The target is a LysR family transcriptional regulator from Vibrio, possibly a single domain of it: MNVLTSIKSFIVTVEEGSFTGAAKKIGVSKSLVSRHVRELEAYLNTRLLNRSTKSLSLTEVGRRYFNEAHGLVDGIEDLNDSLRFDSSEMICSSQTGHL

The starting antibody Fv, numbered sequentially along each chain, is: VH: EVQLQQSGPELVQPGASVKISCKTSGYSFDDSHMHWVKQSHGKSLEWIGGIFILLDKISYKQSFKDKATLTVDKSSSTAYMELNSLTSEDSAVYYCATSGSRYWGQGTLVTVSA VL: DILLTQSPAILSVSPGERVSFSCRASQSVNEFLHWFQQRINGSPRLLIEYADELASGIPSRFSGSGSGTDFTLTINSVESEDIADYYCQQSYQSPYTFGSGTKLEIK

Backbone model:
């Protein structure tokens, strides 16, 4: 399990409010995003998301984890993008979920 | 059952302000986004702005930055939009929407009298 | 801002016919294109999200396709309850934008 990749899958899923939107944004399958989140939960030995069919919701721990981690993931990606050159001008502002 | 219940119609004079409420139930309000959309008579929908409630992160369409103010009250699961300095061009139906636009309020008609 | 162009402005069809709605974006929105139905005096209702994902509770006669700049909403057998305005909306880039709409009429 790549911990950073799994953390990103979780962060983007919460930001988009859906696994489908996260998958589209990351460029992977919906099932892979879901697997990354389950792997992160197993690694942390706790649930981060409630698995409701109505809407995405976070556990209390999941909410705290997101609040602490989302900026760190964005910061790492901004740093990486600034060094790679080929994607620095395409740094999208993080969109708040689709309307 | 998910519900977004908006406050009732407003008939106001030019220069006034209105505050539209969107009371929600049946889903995780605190983890969601809330968006506001304007629909003028006979025209398409126009996104005003949105709040990612979990982060208190607010974004506005540039043309609405000085017109609209978006707030939330987590304790009552209610979102608000205040429109200031109203003119006849602000007469419209205003909607709140959340959870990937799956849930919409019933709309609030704002009429600014001539 | 990303302009969404819907054509035609009005579609007039008979019950049971297949109808398609077009939405063209001024730049790529990848798959972040969504379709809404709005009946007279009603709120918008999500039909299709992310170009081709049928929303929960929406009849299977509705479908969506496309990616990038060209998108299509299809009703494979139109019913009288489908009389409405139809809008596309992109969530690829802020500000989010809607198309001007296509009105569906039933002859």
């Amino acid at each position: 399990m790549n911990v950073l990749t799994s953390i990103k899958s979780f962060i983007v899923t919460v930001e988009e409010g859906s696994f489908t939107g996260a998958a589209k944004k990351i460029g992977v399958s919906k099932s892979l995003v879901s697997r990354h989140v389950r792997e992160l939960e197993a690694y942390l030995n706790t649930r981060l998301l409630n698995r409701s069919t109505k809407s995405l919701s976070l556990t209390e721990v999941g909410r705290r984890y997101f609040n602490e981690a989302h900026g760190l993931v964005d910061g790492i990606e901004d740093l990486n993008d600034s060094l790679r050159f080929d994607s620095s001008e395409m740094i999208c502002s993080s969109q708040t979920g689709h309307l | 059952e998910v519900q977004l219940q908006q406050s009732g119609p407003e008939l106001v004079q030019p220069g006034a302000s209105v505050k539209i409420s969107c009371k929600t139930s049946g889903y995780s309000f605190d983890d969601s986004h809330m968006h506001w959309v304007k629909q003028s008579h006979g025209k398409s929908l126009e996104w005003i702005g949105g709040i990612f409630i979990l982060l208190d992160k607010i974004s506005y369409k540039q043309s609405f930055k000085d017109k609209a103010t978006l707030t939330v009250d987590k304790s009552s699961s209610t979102a608000y939009m205040e429109l200031n300095s109203l003119t006849s061009e602000d007469s419209a139906v205003y909607y709140c929407a959340t959870s990937g636009s799956r849930y919409w309020g019933q709309g609030t008609l704002v009429t600014v009298s001539a | 801002d990303i302009l969404l162009t819907q054509s035609p402005a009005i579609l007039s069809v008979s019950p049971g016919e297949r109808v398609s709605f077009s939405c063209r974006a001024s730049q790529s929105v990848n798959e972040f294109l969504h379709w809404f139905q709005q009946r007279i005096n009603g709120s918008p209702r999500l039909l299709i999200e992310y170009a081709d994902e049928l929303a929960s509770g929406i009849p299977s006669r509705f479908s969506g396709s496309g990616s990038g700049t060209d998108f299509t909403l299809t009703i494979n057998s139109v019913e009288s309850e489908d009389i409405a305005d139809y809008y596309c909306q992109q969530s690829y880039q802020s500000p989010y934008t809607f198309g001007s709409g296509t009105k569906l009429e039933i002859k």

Every structure and binding effect here is a computed prediction, not a laboratory measurement.

We begin by changing VL Tyr50 to Arg. This CDR-L2 tyrosine hydrogen-bonds to the target's Ser18 and lies against Thr20, Gly21, Lys24 and His98. Predicted binding deteriorates sharply versus the starting design, which remains our baseline. The model finds no convincing placement for the antibody. Arginine probably misses the ring's flat surface, and it would bring positive charge close to the target's Lys24.

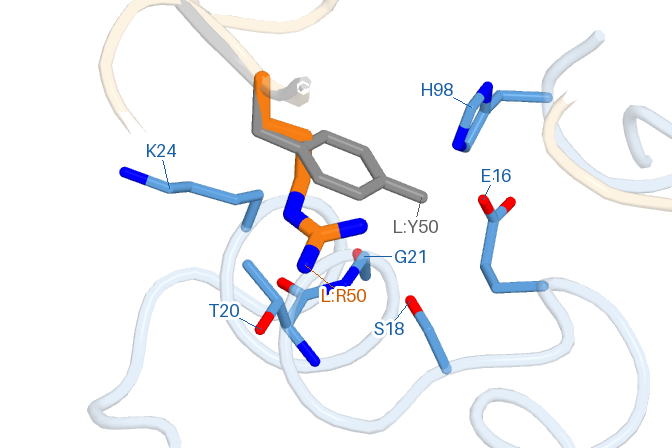
VL Tyr50 to Arg, overlaid on the earlier pose near target Ser18, Thr20, Gly21 and Lys24, with the old side chain gray, the new one orange and the target blue. Here and below, any dashes link polar atoms that lie close in one sampled model; only those that persist from model to model count as bonds in the text.

The next candidate combines VH Arg102 to Lys, VL Glu31 to Gly and VL Ala55 to Val. Only Glu31, in CDR-L1, has a steady contact, with the target's Lys24. With these changes, the modelled complex seems more tightly bound, and it becomes the baseline. Gly31 just grazes Lys24, and Lys102 and Val55 make no lasting contact. VL Phe32 now reaches the target's Gly21 and VL Glu53 hydrogen-bonds to Thr20, while VH Ser28 leaves Ser57. VL may sit better against that helix, but we cannot credit any one change.

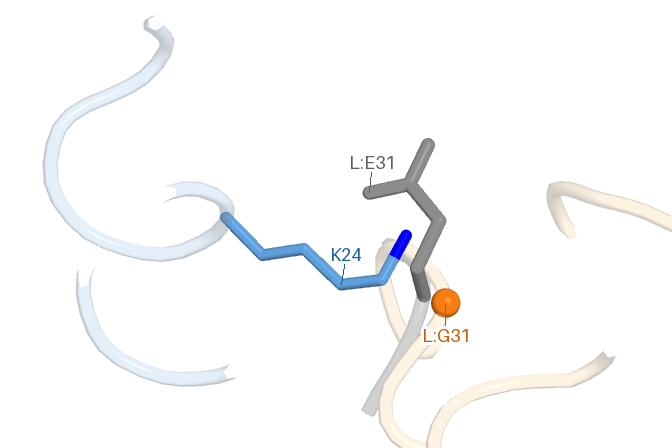
VL Glu31 to Gly, beside target Lys24.

Now we change VH Ser32 to Gly, at a CDR-H1 position with no steady hold on the target. It seems this variant is predicted to bind about as strongly as the baseline, which we keep. Glycine makes no contact either, so the serine side chain appears dispensable.

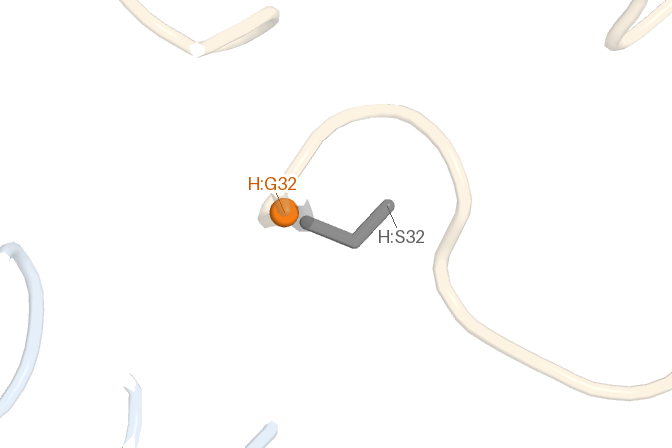
VH Ser32 to Gly, with no target residue near enough to draw.

In the same loop we try VH Asp30 to Thr. The aspartate has no regular partner on the target. This binder is a weaker predicted hit than the baseline. Threonine only brushes the target's Arg63, while VH His35 loses target Leu99 and VL Tyr96 loses its bond to the Gly97 backbone. Removing negative charge near Arg63 may be the cost.

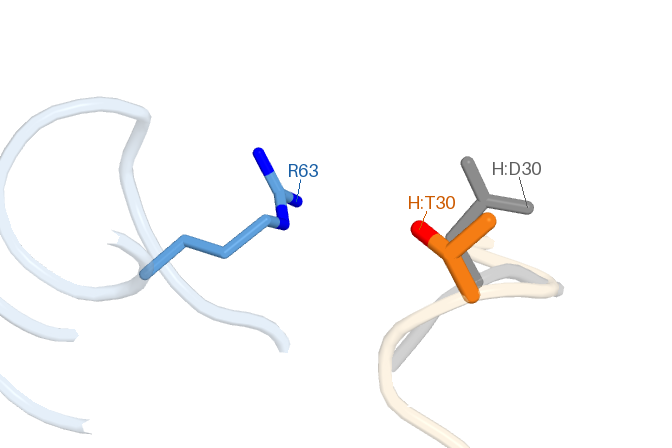
VH Asp30 to Thr, beside target Arg63.

We return to VH Ser32 to Gly, paired with VH Ser99 to Thr in CDR-H3. Neither serine steadily touches the target. In the prediction, this variant performs better than the baseline, and both changes carry forward. Gly32 stays out of contact, and Thr99 lightly meets the target's Glu16 and Gly17. Since glycine alone was neutral, threonine's extra methyl probably helps, perhaps together with the glycine. The same His35 and Tyr96 contacts disappear as in the previous candidate, so they seem inessential.

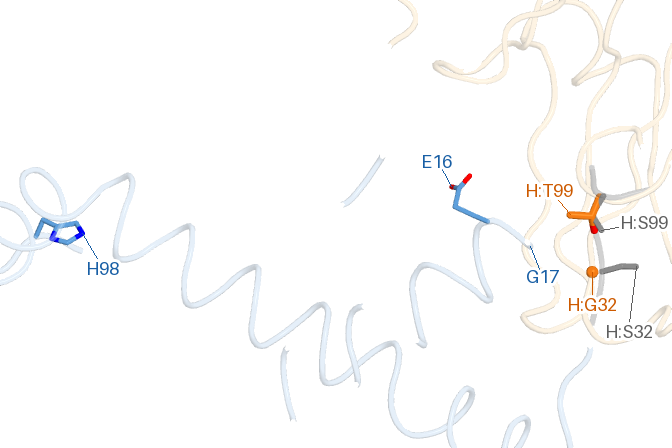
VH Ser99 to Thr and VH Ser32 to Gly, with target Glu16, Gly17 and His98.

Next comes VH Thr99 to His, replacing that light touch on the target's Glu16 and Gly17. Computed binding falls far below the baseline. Histidine gains a hydrogen bond to the Glu16 backbone, but VL Tyr50 stops resting against Ser18. The ring may be too bulky here, disturbing its neighbors more than the new bond repays.

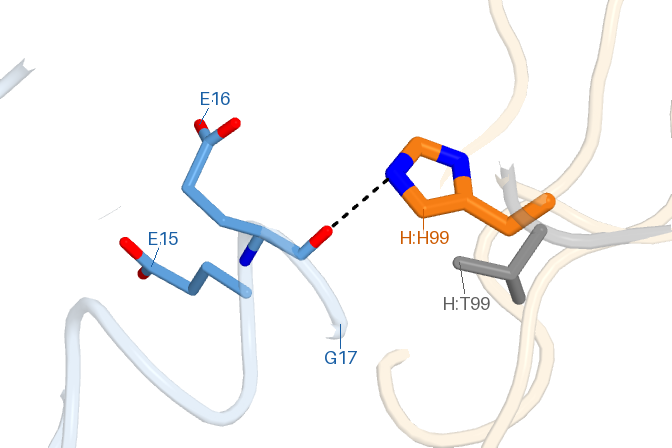
VH Thr99 to His, near target Glu15, Glu16 and Gly17.

Now take VH Ser28 to Thr, VH Asp31 to Glu and VH Leu54 to Tyr. In the baseline, Ser28 again touches the target's Ser57. Asp31 forms a salt bridge with Arg63 and hydrogen-bonds to the Leu58 backbone, and Leu54, in CDR-H2, lies against Arg63 and Phe66. With these changes, the modelled complex seems much more loosely bound. Yet Glu31 keeps the aspartate's interactions, and Tyr54 adds hydrogen bonds to Asn67 and the Arg63 backbone. Thr28 scarcely reaches Ser57, and VH Phe52 loses Val14. Larger side chains may push the loops out of position, though we cannot say which matters.

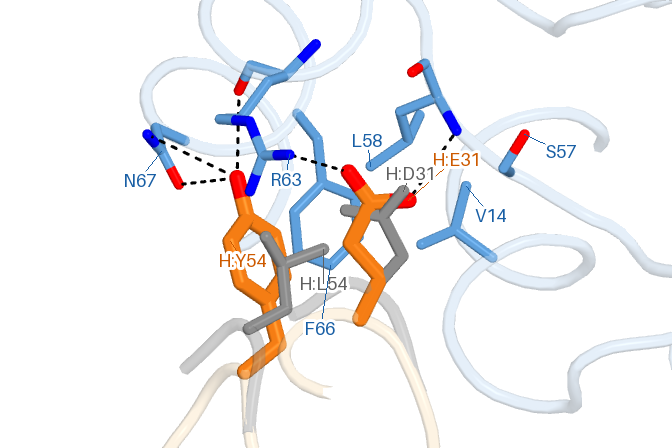
VH Leu54 to Tyr and VH Asp31 to Glu, among target Val14, Leu58, Arg63, Phe66 and Asn67.

The following candidate pairs VH Asp31 to Ser with VL Tyr50 to Gln. Asp31 engages the target's Arg63 and Leu58, and Tyr50 covers Ser18, Thr20, Gly21 and Lys24. This variant is expected to bind far less strongly than the baseline. No reliable pose emerges. Losing either the salt bridge or the aromatic face could explain that.

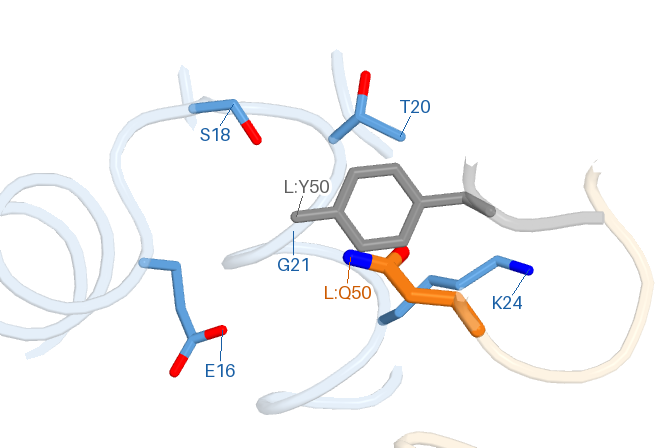
VL Tyr50 to Gln, near target Ser18, Thr20, Gly21 and Lys24.

We then combine VH Tyr27 to Val, VH Phe52 to Asp and VL Tyr50 to Asn. Tyr27 skims the target's Ser55, Phe52 nestles against Val14, Glu15 and Phe66, and Tyr50 covers the patch from Ser18 to Lys24. This binder is a much weaker predicted hit than the baseline. Its placement is uncertain. Aspartate would put charge on a largely hydrophobic patch beside acidic Glu15, a plausible penalty on top of losing Tyr50.

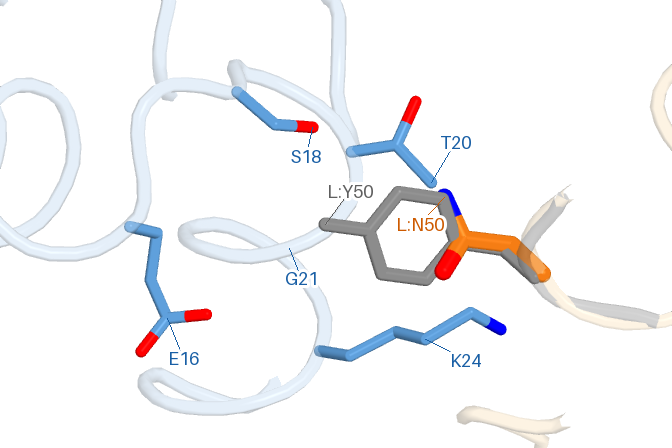
VL Tyr50 to Asn, overlaid on the earlier pose near target Ser18, Thr20, Gly21 and Lys24.

Here VH Tyr27 to Val appears with VH Ser28 to Gly. The old residues meet a target loop, Tyr27 faintly at Ser55 and Ser28 at Ser57. The variant is modelled to perform worse than the baseline. Val27 still skims Ser55, but Gly28 lets go of Ser57 and the antibody shifts. Smaller residues may leave CDR-H1 less well supported.

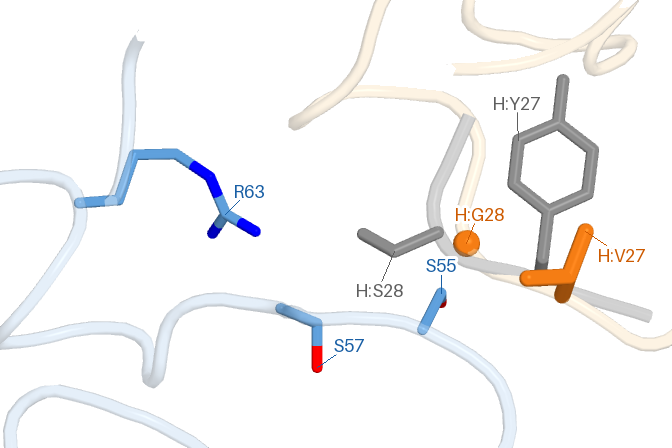
VH Ser28 to Gly and VH Tyr27 to Val, with target Ser55, Ser57 and Arg63.

Next are VH Leu54 to Val, VH Leu55 to Lys and VL Gly31 back to Glu. The leucines share the target's Phe66, with Leu54 also on Arg63 and Leu55 on His70, while Gly31 grazes Lys24. Predicted binding deteriorates steeply versus the baseline. The model cannot settle on a pose. Because earlier designs docked with VL Glu31, suspicion falls on shortening one leucine and giving the other position a charge.

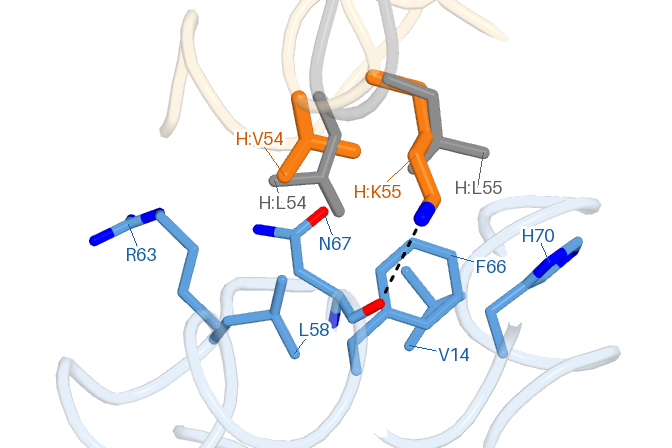
VH Leu54 to Val and VH Leu55 to Lys, near target Arg63, Phe66 and His70.

Another candidate carries VH Asp31 to Lys, VH Leu55 to His and VL Phe32 to Met. Asp31 pairs with the target's Arg63, Leu55 meets Phe66 and His70, and Phe32 spans Gly21, Lys24 and Lys25. With these changes, the computed complex seems far more loosely bound. It has no dependable pose. Lysine would likely repel Arg63, though the altered hydrophobic contacts could also contribute.

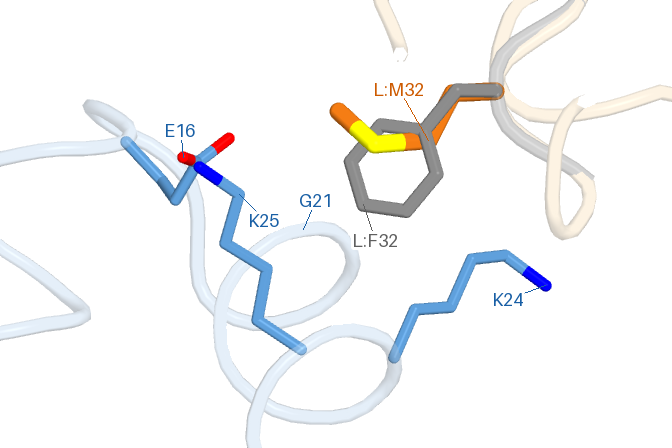
VL Phe32 to Met, overlaid on the earlier pose near target Gly21, Lys24 and Lys25.

Now consider VH Asp31 to Asn with VL Glu53 to Ala. Asp31 holds the target's Arg63 and Leu58, and Glu53 hydrogen-bonds to Thr20. It seems this variant would bind much less strongly than the baseline, by prediction. No trustworthy arrangement appears. Asparagine keeps aspartate's shape, which hints that charge matters, but the loss of Glu53 clouds that reading.

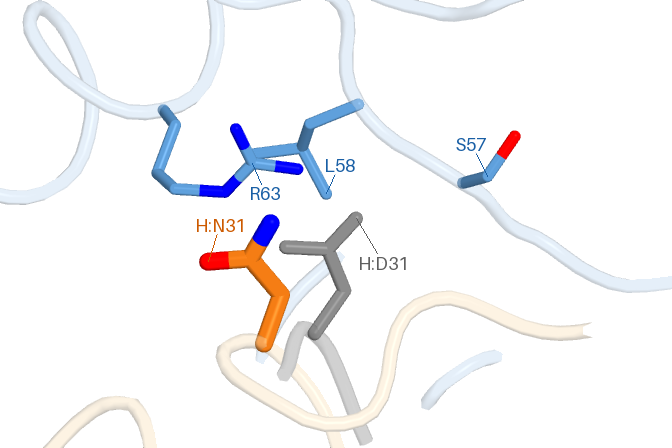
VH Asp31 to Asn, overlaid on the earlier pose near target Ser57, Leu58 and Arg63.

We move to VL Asn30 to Val with VL Tyr50 to Ser. Asn30 brushes the target's Lys24, while Tyr50 bonds to Ser18 and covers the adjoining helix. This binder is a far weaker predicted hit than the baseline. Its position is unresolved. Serine retains a hydroxyl but presumably lacks the ring's reach and surface, although Val30 may contribute too.

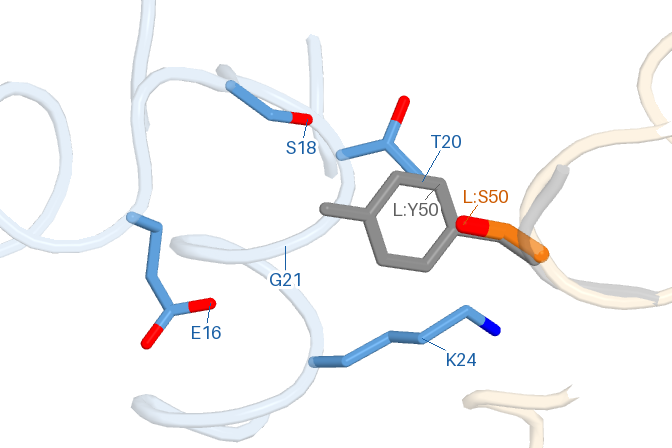
VL Tyr50 to Ser, overlaid on the earlier pose near target Ser18, Thr20, Gly21 and Lys24.

Then we change VH Ser101 to Leu. This CDR-H3 serine originally bonded to the backbone of target Leu99, but has no steady contact in the baseline. The variant is predicted to perform better, and becomes the baseline. Leucine makes no lasting target contact either, so the contacts do not explain the gain.

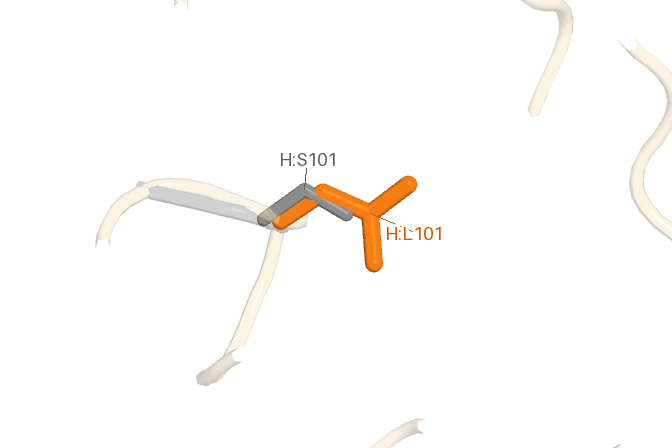
VH Ser101 to Leu, with no target residue near enough to draw.

That candidate is the best overall, with a confidently modelled interface and far better predicted binding than the start. It carries VH Gly32, Thr99, Leu101 and Lys102, and VL Gly31 and Val55.

Its sequence is: VH: EVQLQQSGPELVQPGASVKISCKTSGYSFDDGHMHWVKQSHGKSLEWIGGIFILLDKISYKQSFKDKATLTVDKSSSTAYMELNSLTSEDSAVYYCATTGLKYWGQGTLVTVSA VL: DILLTQSPAILSVSPGERVSFSCRASQSVNGFLHWFQQRINGSPRLLIEYADELVSGIPSRFSGSGSGTDFTLTINSVESEDIADYYCQQSYQSPYTFGSGTKLEIK

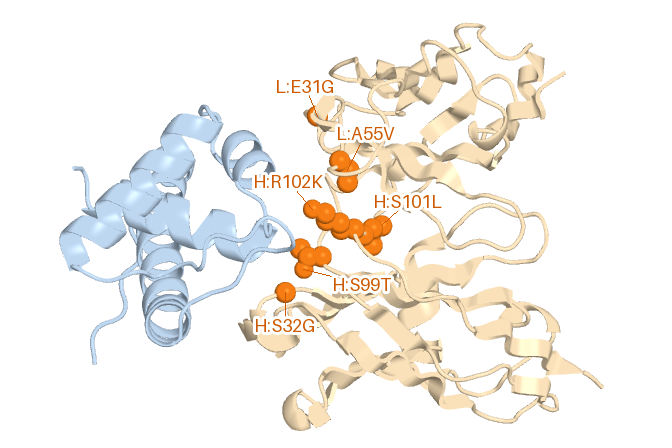
The whole final complex, with the target pale blue, the binder pale orange and the changed side chains as orange spheres.

So what does this target want? The predictions favor a short acidic residue at VH 31, facing the target's Arg63 and Leu58 backbone. They favor hydrophobic VH Phe52, Leu54 and Leu55 around its Phe66, with VH Ser28 on Ser57 and VH His33 bonding to the Glu15 backbone. In VL, they favor aromatic Tyr50 and Phe32 against the helix bearing Gly21 and Lys24. In the final model, Tyr50 also hydrogen-bonds to the target's Glu16, and acidic VL Glu53 engages Thr20 and Lys30. Many of these preferences rest on combined changes, so they remain inferences.

The predictions argue against replacing VL Tyr50, removing negative charge at VH 30 or 31, putting charge into the hydrophobic CDR-H2 cluster, or crowding VH 99, where threonine does best. The favored designs keep these central contacts and adjust the residues around them.